The starting design is a helical minibinder of 94 residues that lies against helices of its target, tubulin-specific chaperone A from Saprolegniaceae. All structures and all effects on binding described here come from computation, with no laboratory measurement behind them.

Target sequence: MPRNAVLRGIKRLMYKKDIAATEADYGVSIREAHQAHREAIAAARQELEVRLQEAANAIDGVMQRLRNAGEEVSTHPDFIAAHDTMNAIRLAGAKRLAEIDDELQASLEELKRSYLAKMQTWA

Starting binder sequence: DIKKELKEDFEKKAKEIDKLKSSGDPDAKKLNKLFDEIFEFIVRLGNREKDNERATKLADKITKYFSKKSFPQLLKISGEEIKEFAKEFEKAID

The two are predicted to dock like this:
């Protein structure tokens, strides 16, 4: 058996606990990142739902005022503006959720890079 | 995988819309909420595919289609149209 192979065998035995600990830490960090993502998505969705309900209520208020005034609703500038506001809230909310997705992916990439760098220490 | 999760949610919601539409007297509030959720999923999937020109153009086309409709106009969209959007998006990702 060549001397280099014996030394690598001894090195692997010496680092067995460190390797196992690094793999366990990586697994925990991955699970924590996914949990944080689920929580951030849920919080953002809850906030978006409140904002959408407020916008829907504003549309209903505009419709009631216009009907009480005997005015046409569907083409009225106030009705169109209230709908545009609700659509802007939808778009901004969906974009915020997409940003939260990007944050998870960036975190997972950094965790993988850190893990691989640490495992290379014992190669 | 976020992309896989988003695809599965999109298809599930599209199937729920189809099921509600086939009931004969669909709950308008449930349909509106499902359309809002479909809009969300399309934007998120398009973002995950931002380097894929075919997918991003399709996502933009579909989001503009939904965003220009009032709720009564959304109620006229068939479940089969929603399923076709899902199939086209999967094809563009592939």
């Amino acid at each position: 058996m060549p001397r280099n192979a014996v030394l690598r065998g001894i090195k692997r035995l010496m680092y067995k606990k460190d390797i196992a600990a690094t793999e366990a830490d990586y697994g925990v960090s991955i699970r924590e990142a996914h949990q944080a993502h689920r929580e951030a998505i849920a919080a953002a969705r809850q906030e978006l739902e409140v904002r959408l309900q407020e916008a829907a209520n504003a549309i209903d208020g505009v419709m009631q005022r216009l009907r009480n005034a005997g005015e046409e609703v569907s083409t009225h500038p106030d009705f169109i503006a209230a709908h545009d506001t609700m659509n802007a809230i939808r778009l901004a909310g969906a974009k915020r959720l997409a940003e939260i997705d990007d944050e998870l992916q960036a975190s997972l990439e950094e965790l993988k890079r850190s893990y691989l760098a640490k495992m290379q220490t014992w190669a | 995988d976020i992309k896989k999760e988003l695809k599965e949610d999109f298809e599930k919601k599209a199937k729920e819309i189809d099921k509600l539409k086939s009931s004969g007297d669909p709950d308008a509030k449930k349909l509106n909420k499902l359309f809002d959720e479909i809009f969300e999923f399309i934007v998120r999937l398009g973002n995950r595919e931002k380097d894929n020109e075919r997918a991003t153009k399709l996502a933009d086309k579909i989001t503009k289609y939904f965003s220009k409709k009032s709720f009564p106009q959304l109620l006229k969209i068939s479940g089969e149209e929603i399923k076709e959007f899902a199939k086209e998006f999967e094809k563009a990702i592939d």

The binder's second helix makes most of the contact. Its Phe39 and Val43 rest on the target around Leu91 and Ala94, while its Asp36, Glu40, Arg44 and Arg48 form salt bridges with target Arg90, Arg45, Asp101 and Asp102, respectively. Binder Asn47 and Lys50 also reach Asp102, and Ile2 and Ser67 add contacts from the first and third helices. Each candidate is built on the parent, the best design so far, and all mutations are in the binder.

Under K50G, predicted binding to the target is much worse. Lys50 sits in a loop and pairs with target Asp102, whereas the glycine candidate has no reliable placement on the target. Glycine removes the charge and loosens the backbone, and either could be responsible.

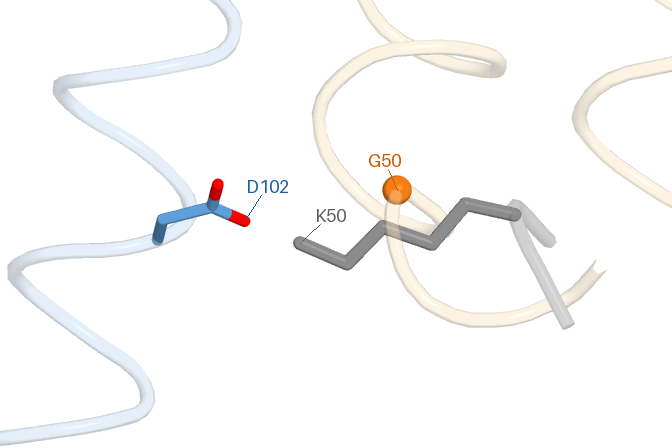
K50G near target Asp102, overlaid on the parent's pose, with the old side chain gray, the new one orange and target residues blue. These views use one predicted model apiece and draw its polar contacts as dashes; the description keeps to bonds found in a majority of the models.

Carrying R44K, the binder is expected to bind far worse than the parent. Arg44 lies across target Leu97 and Ala98 and bridges to Asp101, despite the nearby positive charge of target Arg45. Lysine keeps the charge, yet the model cannot dock it with confidence, which suggests that arginine's reach or its flat, hydrogen-bonding tip matters.

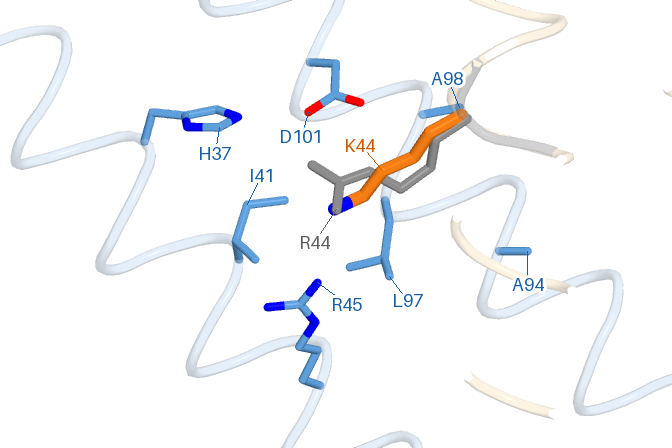
R44K overlaid on the parent's pose, with target Arg45, Leu97, Ala98 and Asp101.

Against the parent, R44F likely loses on binding by a wide margin. A phenyl ring could in principle cover target Leu97 and Ala98, but it cannot pair with Asp101, and no dependable complex emerges. Hydrophobic bulk appears to be no substitute for arginine.

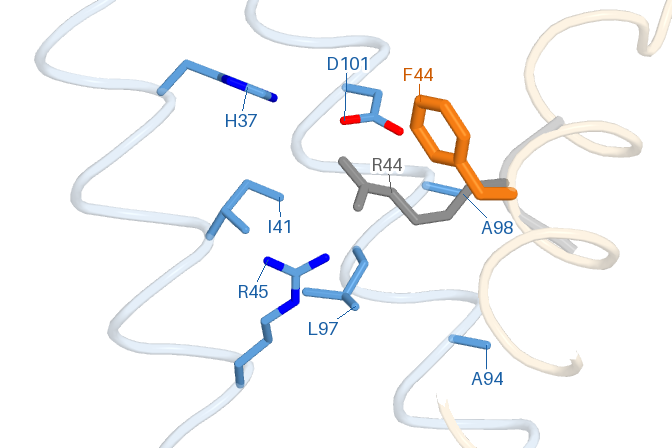
R44F overlaid on the parent's pose, facing target Leu97, Ala98 and Asp101.

Under E40Y, modelled binding falls sharply. Glu40 pairs with target Arg45 and leans on Leu97, and with tyrosine the binder's position becomes uncertain. The acid may be especially useful because it offsets a target charge lying close to binder Arg44.

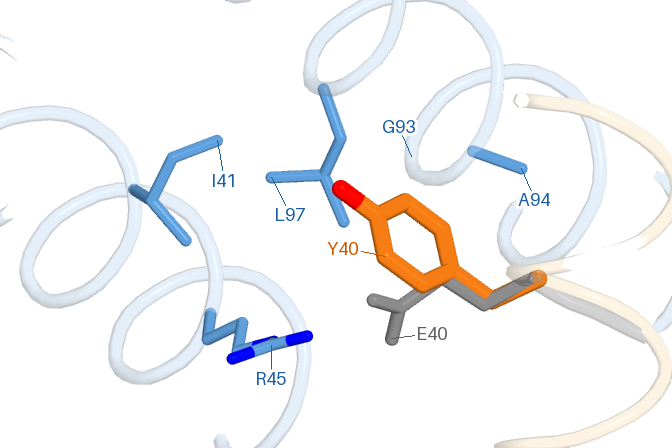
E40Y overlaid on the parent's pose, near target Arg45 and Leu97.

Carrying F71R, the binder is predicted to bind better than the parent. Phe71, in the fourth helix, has no consistent contact with the target, while arginine forms a salt bridge with target Asp60. The long, charged side chain seems to extend the interface at its edge. This candidate becomes the parent.

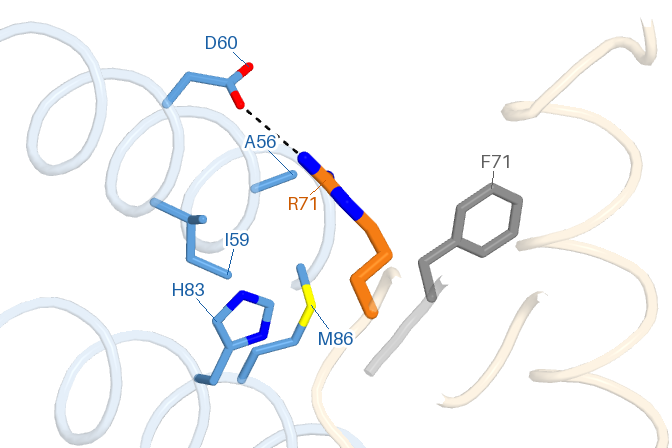
F71R with target Asp60, His83 and Met86.

Against the new parent, V43A/K68Y likely loses heavily on binding. Val43 sits snugly against target Ala94 and Lys95, and Lys68, in the third helix, only grazes target Asn87. The double mutant has no trustworthy docking. Alanine could leave a gap in the middle of the interface, but the tyrosine may contribute too.

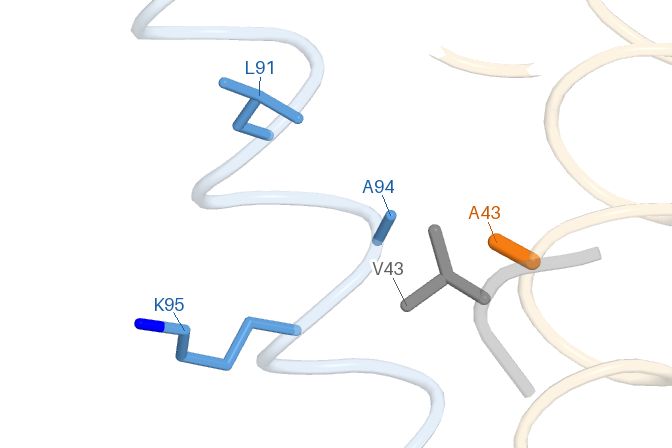
V43A opposite target Leu91, Ala94 and Lys95.

Under K33A/K69E, computed binding is far weaker. In the parent, Lys33 brushes target Glu49, and the loop residue Lys69 hydrogen-bonds through its backbone to target Asn87. The candidate settles into no clear binding mode. Glutamate could make the same backbone bond, so these contacts explain little, though the shift toward negative charge may play a part.

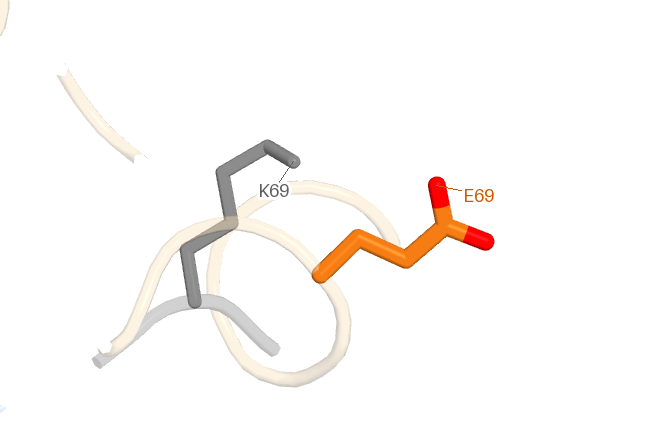
K69E, with no target residue near enough to be drawn.

Carrying N47Y, the binder is expected to bind much worse than the parent. Asn47 fits against target Ala98 and hydrogen-bonds to both its backbone and Asp102. With tyrosine, the predicted arrangement is unreliable, probably because a large ring cannot reproduce the close-range bonds of a small amide.

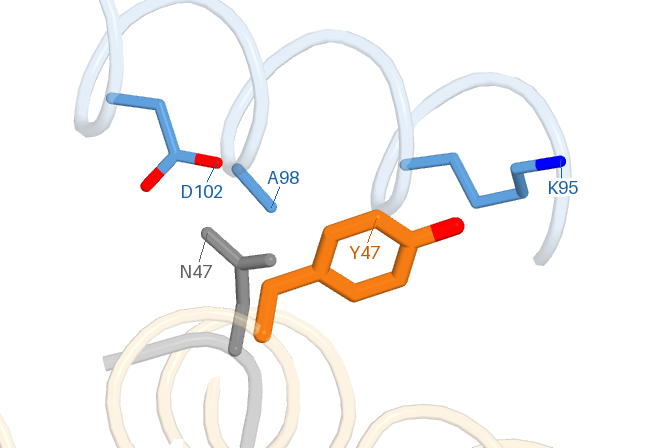
N47Y beside target Lys95, Ala98 and Asp102.

Against the parent, N47Y/R71F likely suffers a large loss in binding. It replaces the same hydrogen-bonding asparagine and also gives up the arginine that pairs with target Asp60, and the docking is again in doubt. Since N47Y alone does similar damage, this says little about position 71.

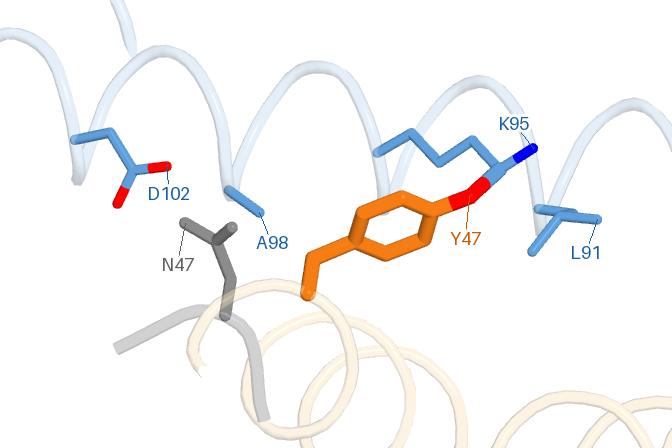
N47Y in the N47Y/R71F candidate, with target Leu91, Lys95, Ala98 and Asp102.

Under A59E, predicted binding is much poorer. Ala59, in the third helix, makes no lasting contact with the target, and glutamate just reaches target Lys95. That contact does not account for the drop. One possibility is that a larger, charged residue disturbs the packing of the binder's own helices.

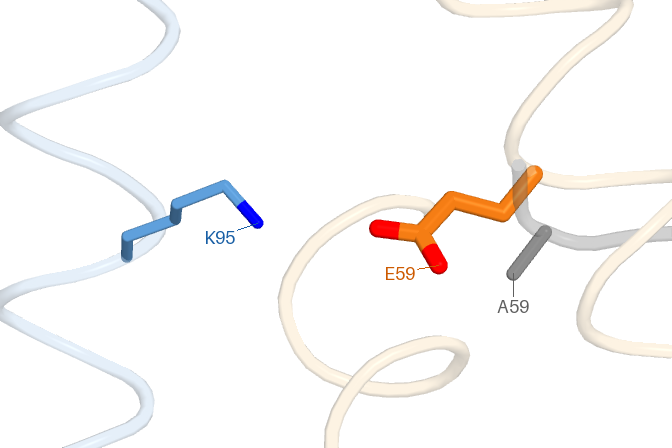
A59E near target Lys95.

Carrying F39E, the binder is modelled to bind worse than the parent. Phe39 covers target Arg90, Leu91 and Ala94, while glutamate keeps only a glancing contact with Arg90. Although the charges are complementary, this patch seems to want a broad surface against its nonpolar atoms, including the stem of the arginine.

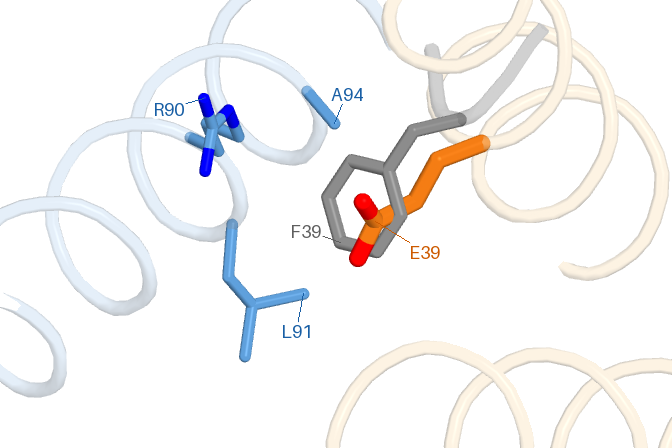
F39E facing target Arg90, Leu91 and Ala94.

Against the parent, R44F/R71H likely loses a great deal on binding. The arginines that bridge to target Asp101 and Asp60 are both gone, and the model finds no convincing complex. R44F by itself was already very costly in the starting design, so histidine's share cannot be judged.

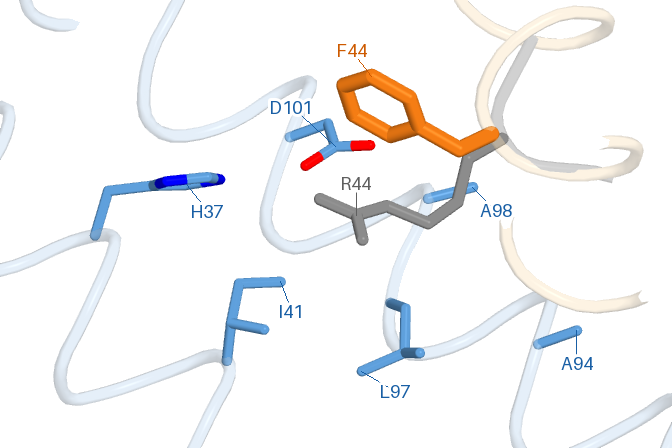
R44F in the R44F/R71H candidate, overlaid on the parent's pose near target Leu97, Ala98 and Asp101.

Under K33F/E37R, expected binding drops steeply. Lys33 lightly touches target Glu49, and Glu37 has no regular partner on the target, yet the candidate cannot be placed with any certainty. The old contacts are too slight to explain this. Arginine at 37 might be repelled by target Arg45, but its effect is not separated from the phenylalanine's.

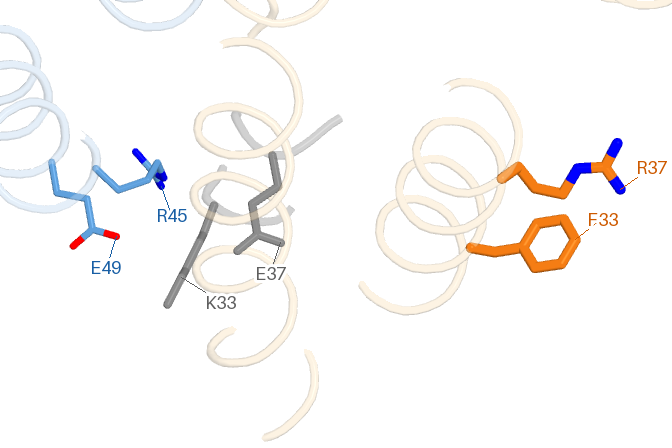
K33F/E37R overlaid on the parent's pose, with target Arg45 and Glu49.

Carrying K19E/F39Y, the binder is predicted to bind better than the parent. Position 19, in the first helix, has no persistent target contact as either residue. Tyr39 covers target Arg90, Leu91 and Ala94 just as phenylalanine does. Nearby, binder Asp36 gains contact with target Leu52, and Glu40 with target Leu48. The second helix may be seated more closely, though neither mutation can be credited alone. Both are carried forward in the new parent.

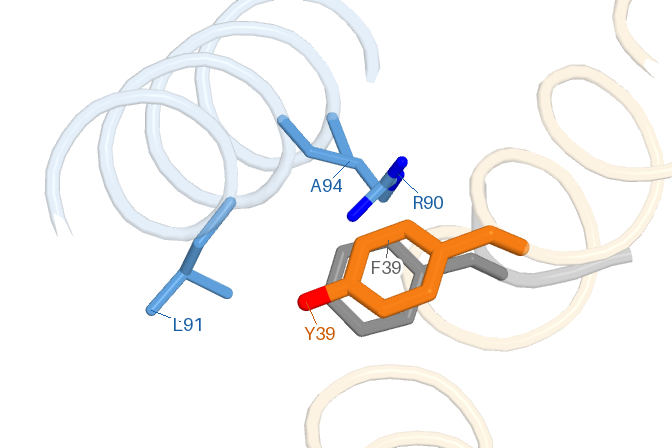
F39Y against target Arg90, Leu91 and Ala94.

Against this parent, Y39H likely loses badly on binding. Histidine still meets target Arg90 and Leu91 but no longer reaches Ala94. The contacts with target Leu48 and Leu52 disappear, as does the backbone hydrogen bond that Lys69 now makes to target His83. Binder Ser70 and Arg71 settle against His83 instead. A smaller, more polar ring apparently fills the patch less well and lets the binder shift.

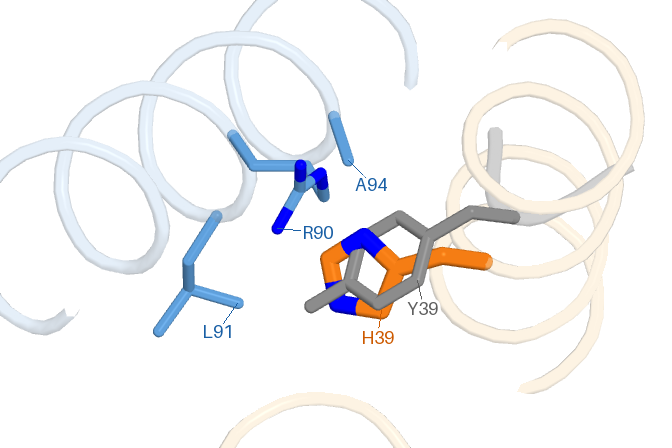
Y39H beside target Arg90, Leu91 and Ala94.

Under E40V/R44P, computed binding is far worse. Glu40 and Arg44 supply the salt bridges to target Arg45 and Asp101, and both touch Leu97. The candidate can form neither bridge and has no well-defined position. Proline may also distort the main binding helix, although the causes cannot be separated.

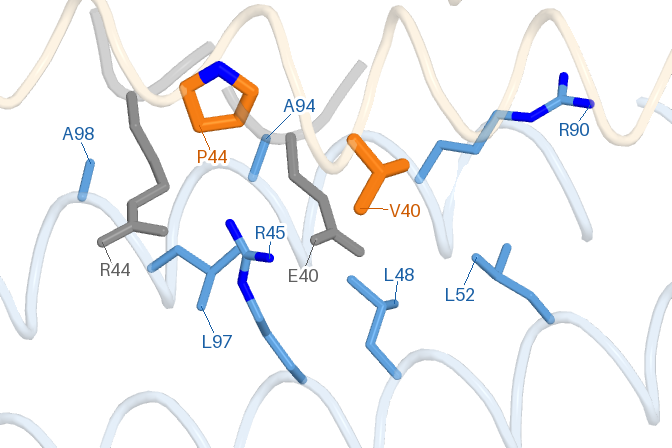
E40V/R44P with target Arg45, Leu48, Leu97 and Ala98.

Carrying D36E/K69Y, the binder is expected to bind worse than the parent. Glu36 retains aspartate's salt bridge to target Arg90 and its contact with Leu52, and also lies along Arg90. Tyr69 lacks the backbone bond to target His83 and only skims His83, Asn87 and Arg90. Farther away, binder Ile2 loses target Leu104 and Gln105, and Arg48 loses Gln105. Either of the larger side chains could be tilting the binder.

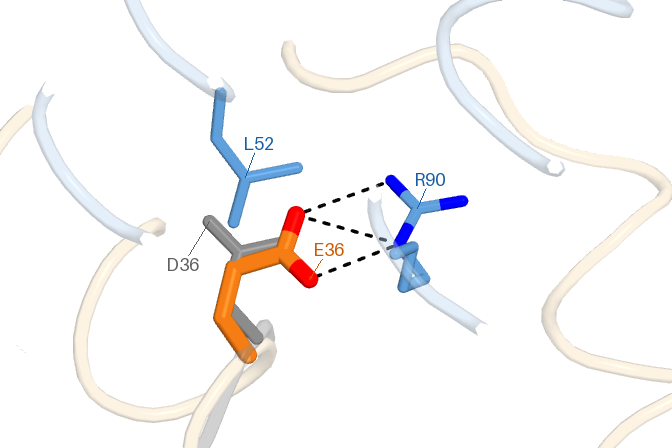
D36E with target Leu52 and Arg90.

Against the parent, K33F/E40W likely gives up a great deal of binding. It removes Lys33's faint contact with target Glu49 and replaces Glu40, which pairs with target Arg45 and lies against Leu48 and Leu97. No credible docking results. This echoes E40Y and fits a need for the acid, although K33F could also contribute.

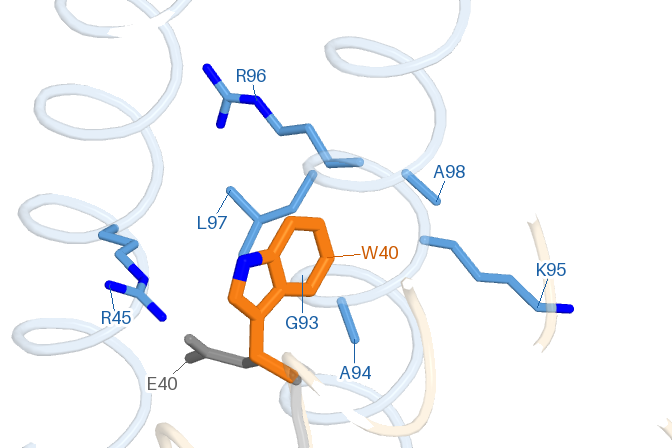
E40W overlaid on the parent's pose, near target Arg45, Ala94 and Leu97.

The best design overall is the starting binder with K19E/F39Y/F71R. It is predicted to bind far better than the start, and its interface is modelled with confidence. In this complex, binder Arg71 rests on target Met86 near the like charge of Arg90, so its earlier bridge to Asp60 may not be a fixed feature.

Final binder sequence: DIKKELKEDFEKKAKEIDELKSSGDPDAKKLNKLFDEIYEFIVRLGNREKDNERATKLADKITKYFSKKSRPQLLKISGEEIKEFAKEFEKAID

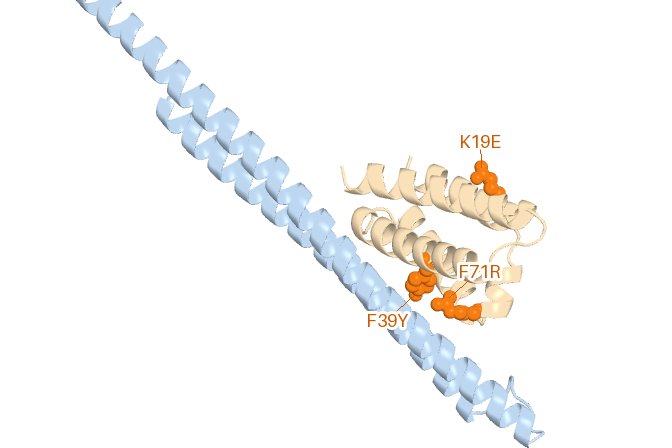
The final complex, with the target pale blue, the binder pale orange and the side chains that differ from the start as orange spheres.

The predictions favor a binder helix with a nonpolar center and well-matched polar residues around it. At binder position 39, they favor tyrosine or phenylalanine over target Arg90, Leu91 and Ala94, with Val43 alongside. They favor glutamate at 40 for target Arg45, arginine at 44 for Asp101, and a small amide at 47 for Ala98 and Asp102. Asp36 and Arg48 complete the charge pairing, with target Arg90 and Asp102. At the edges, the models prefer arginine to phenylalanine at 71, lysine to glycine at 50, and alanine to glutamate at 59. They argue against aromatic rings at 40, 44 or 47, against histidine or glutamate at 39, and against assuming that lysine can stand in for Arg44 because the charge is the same.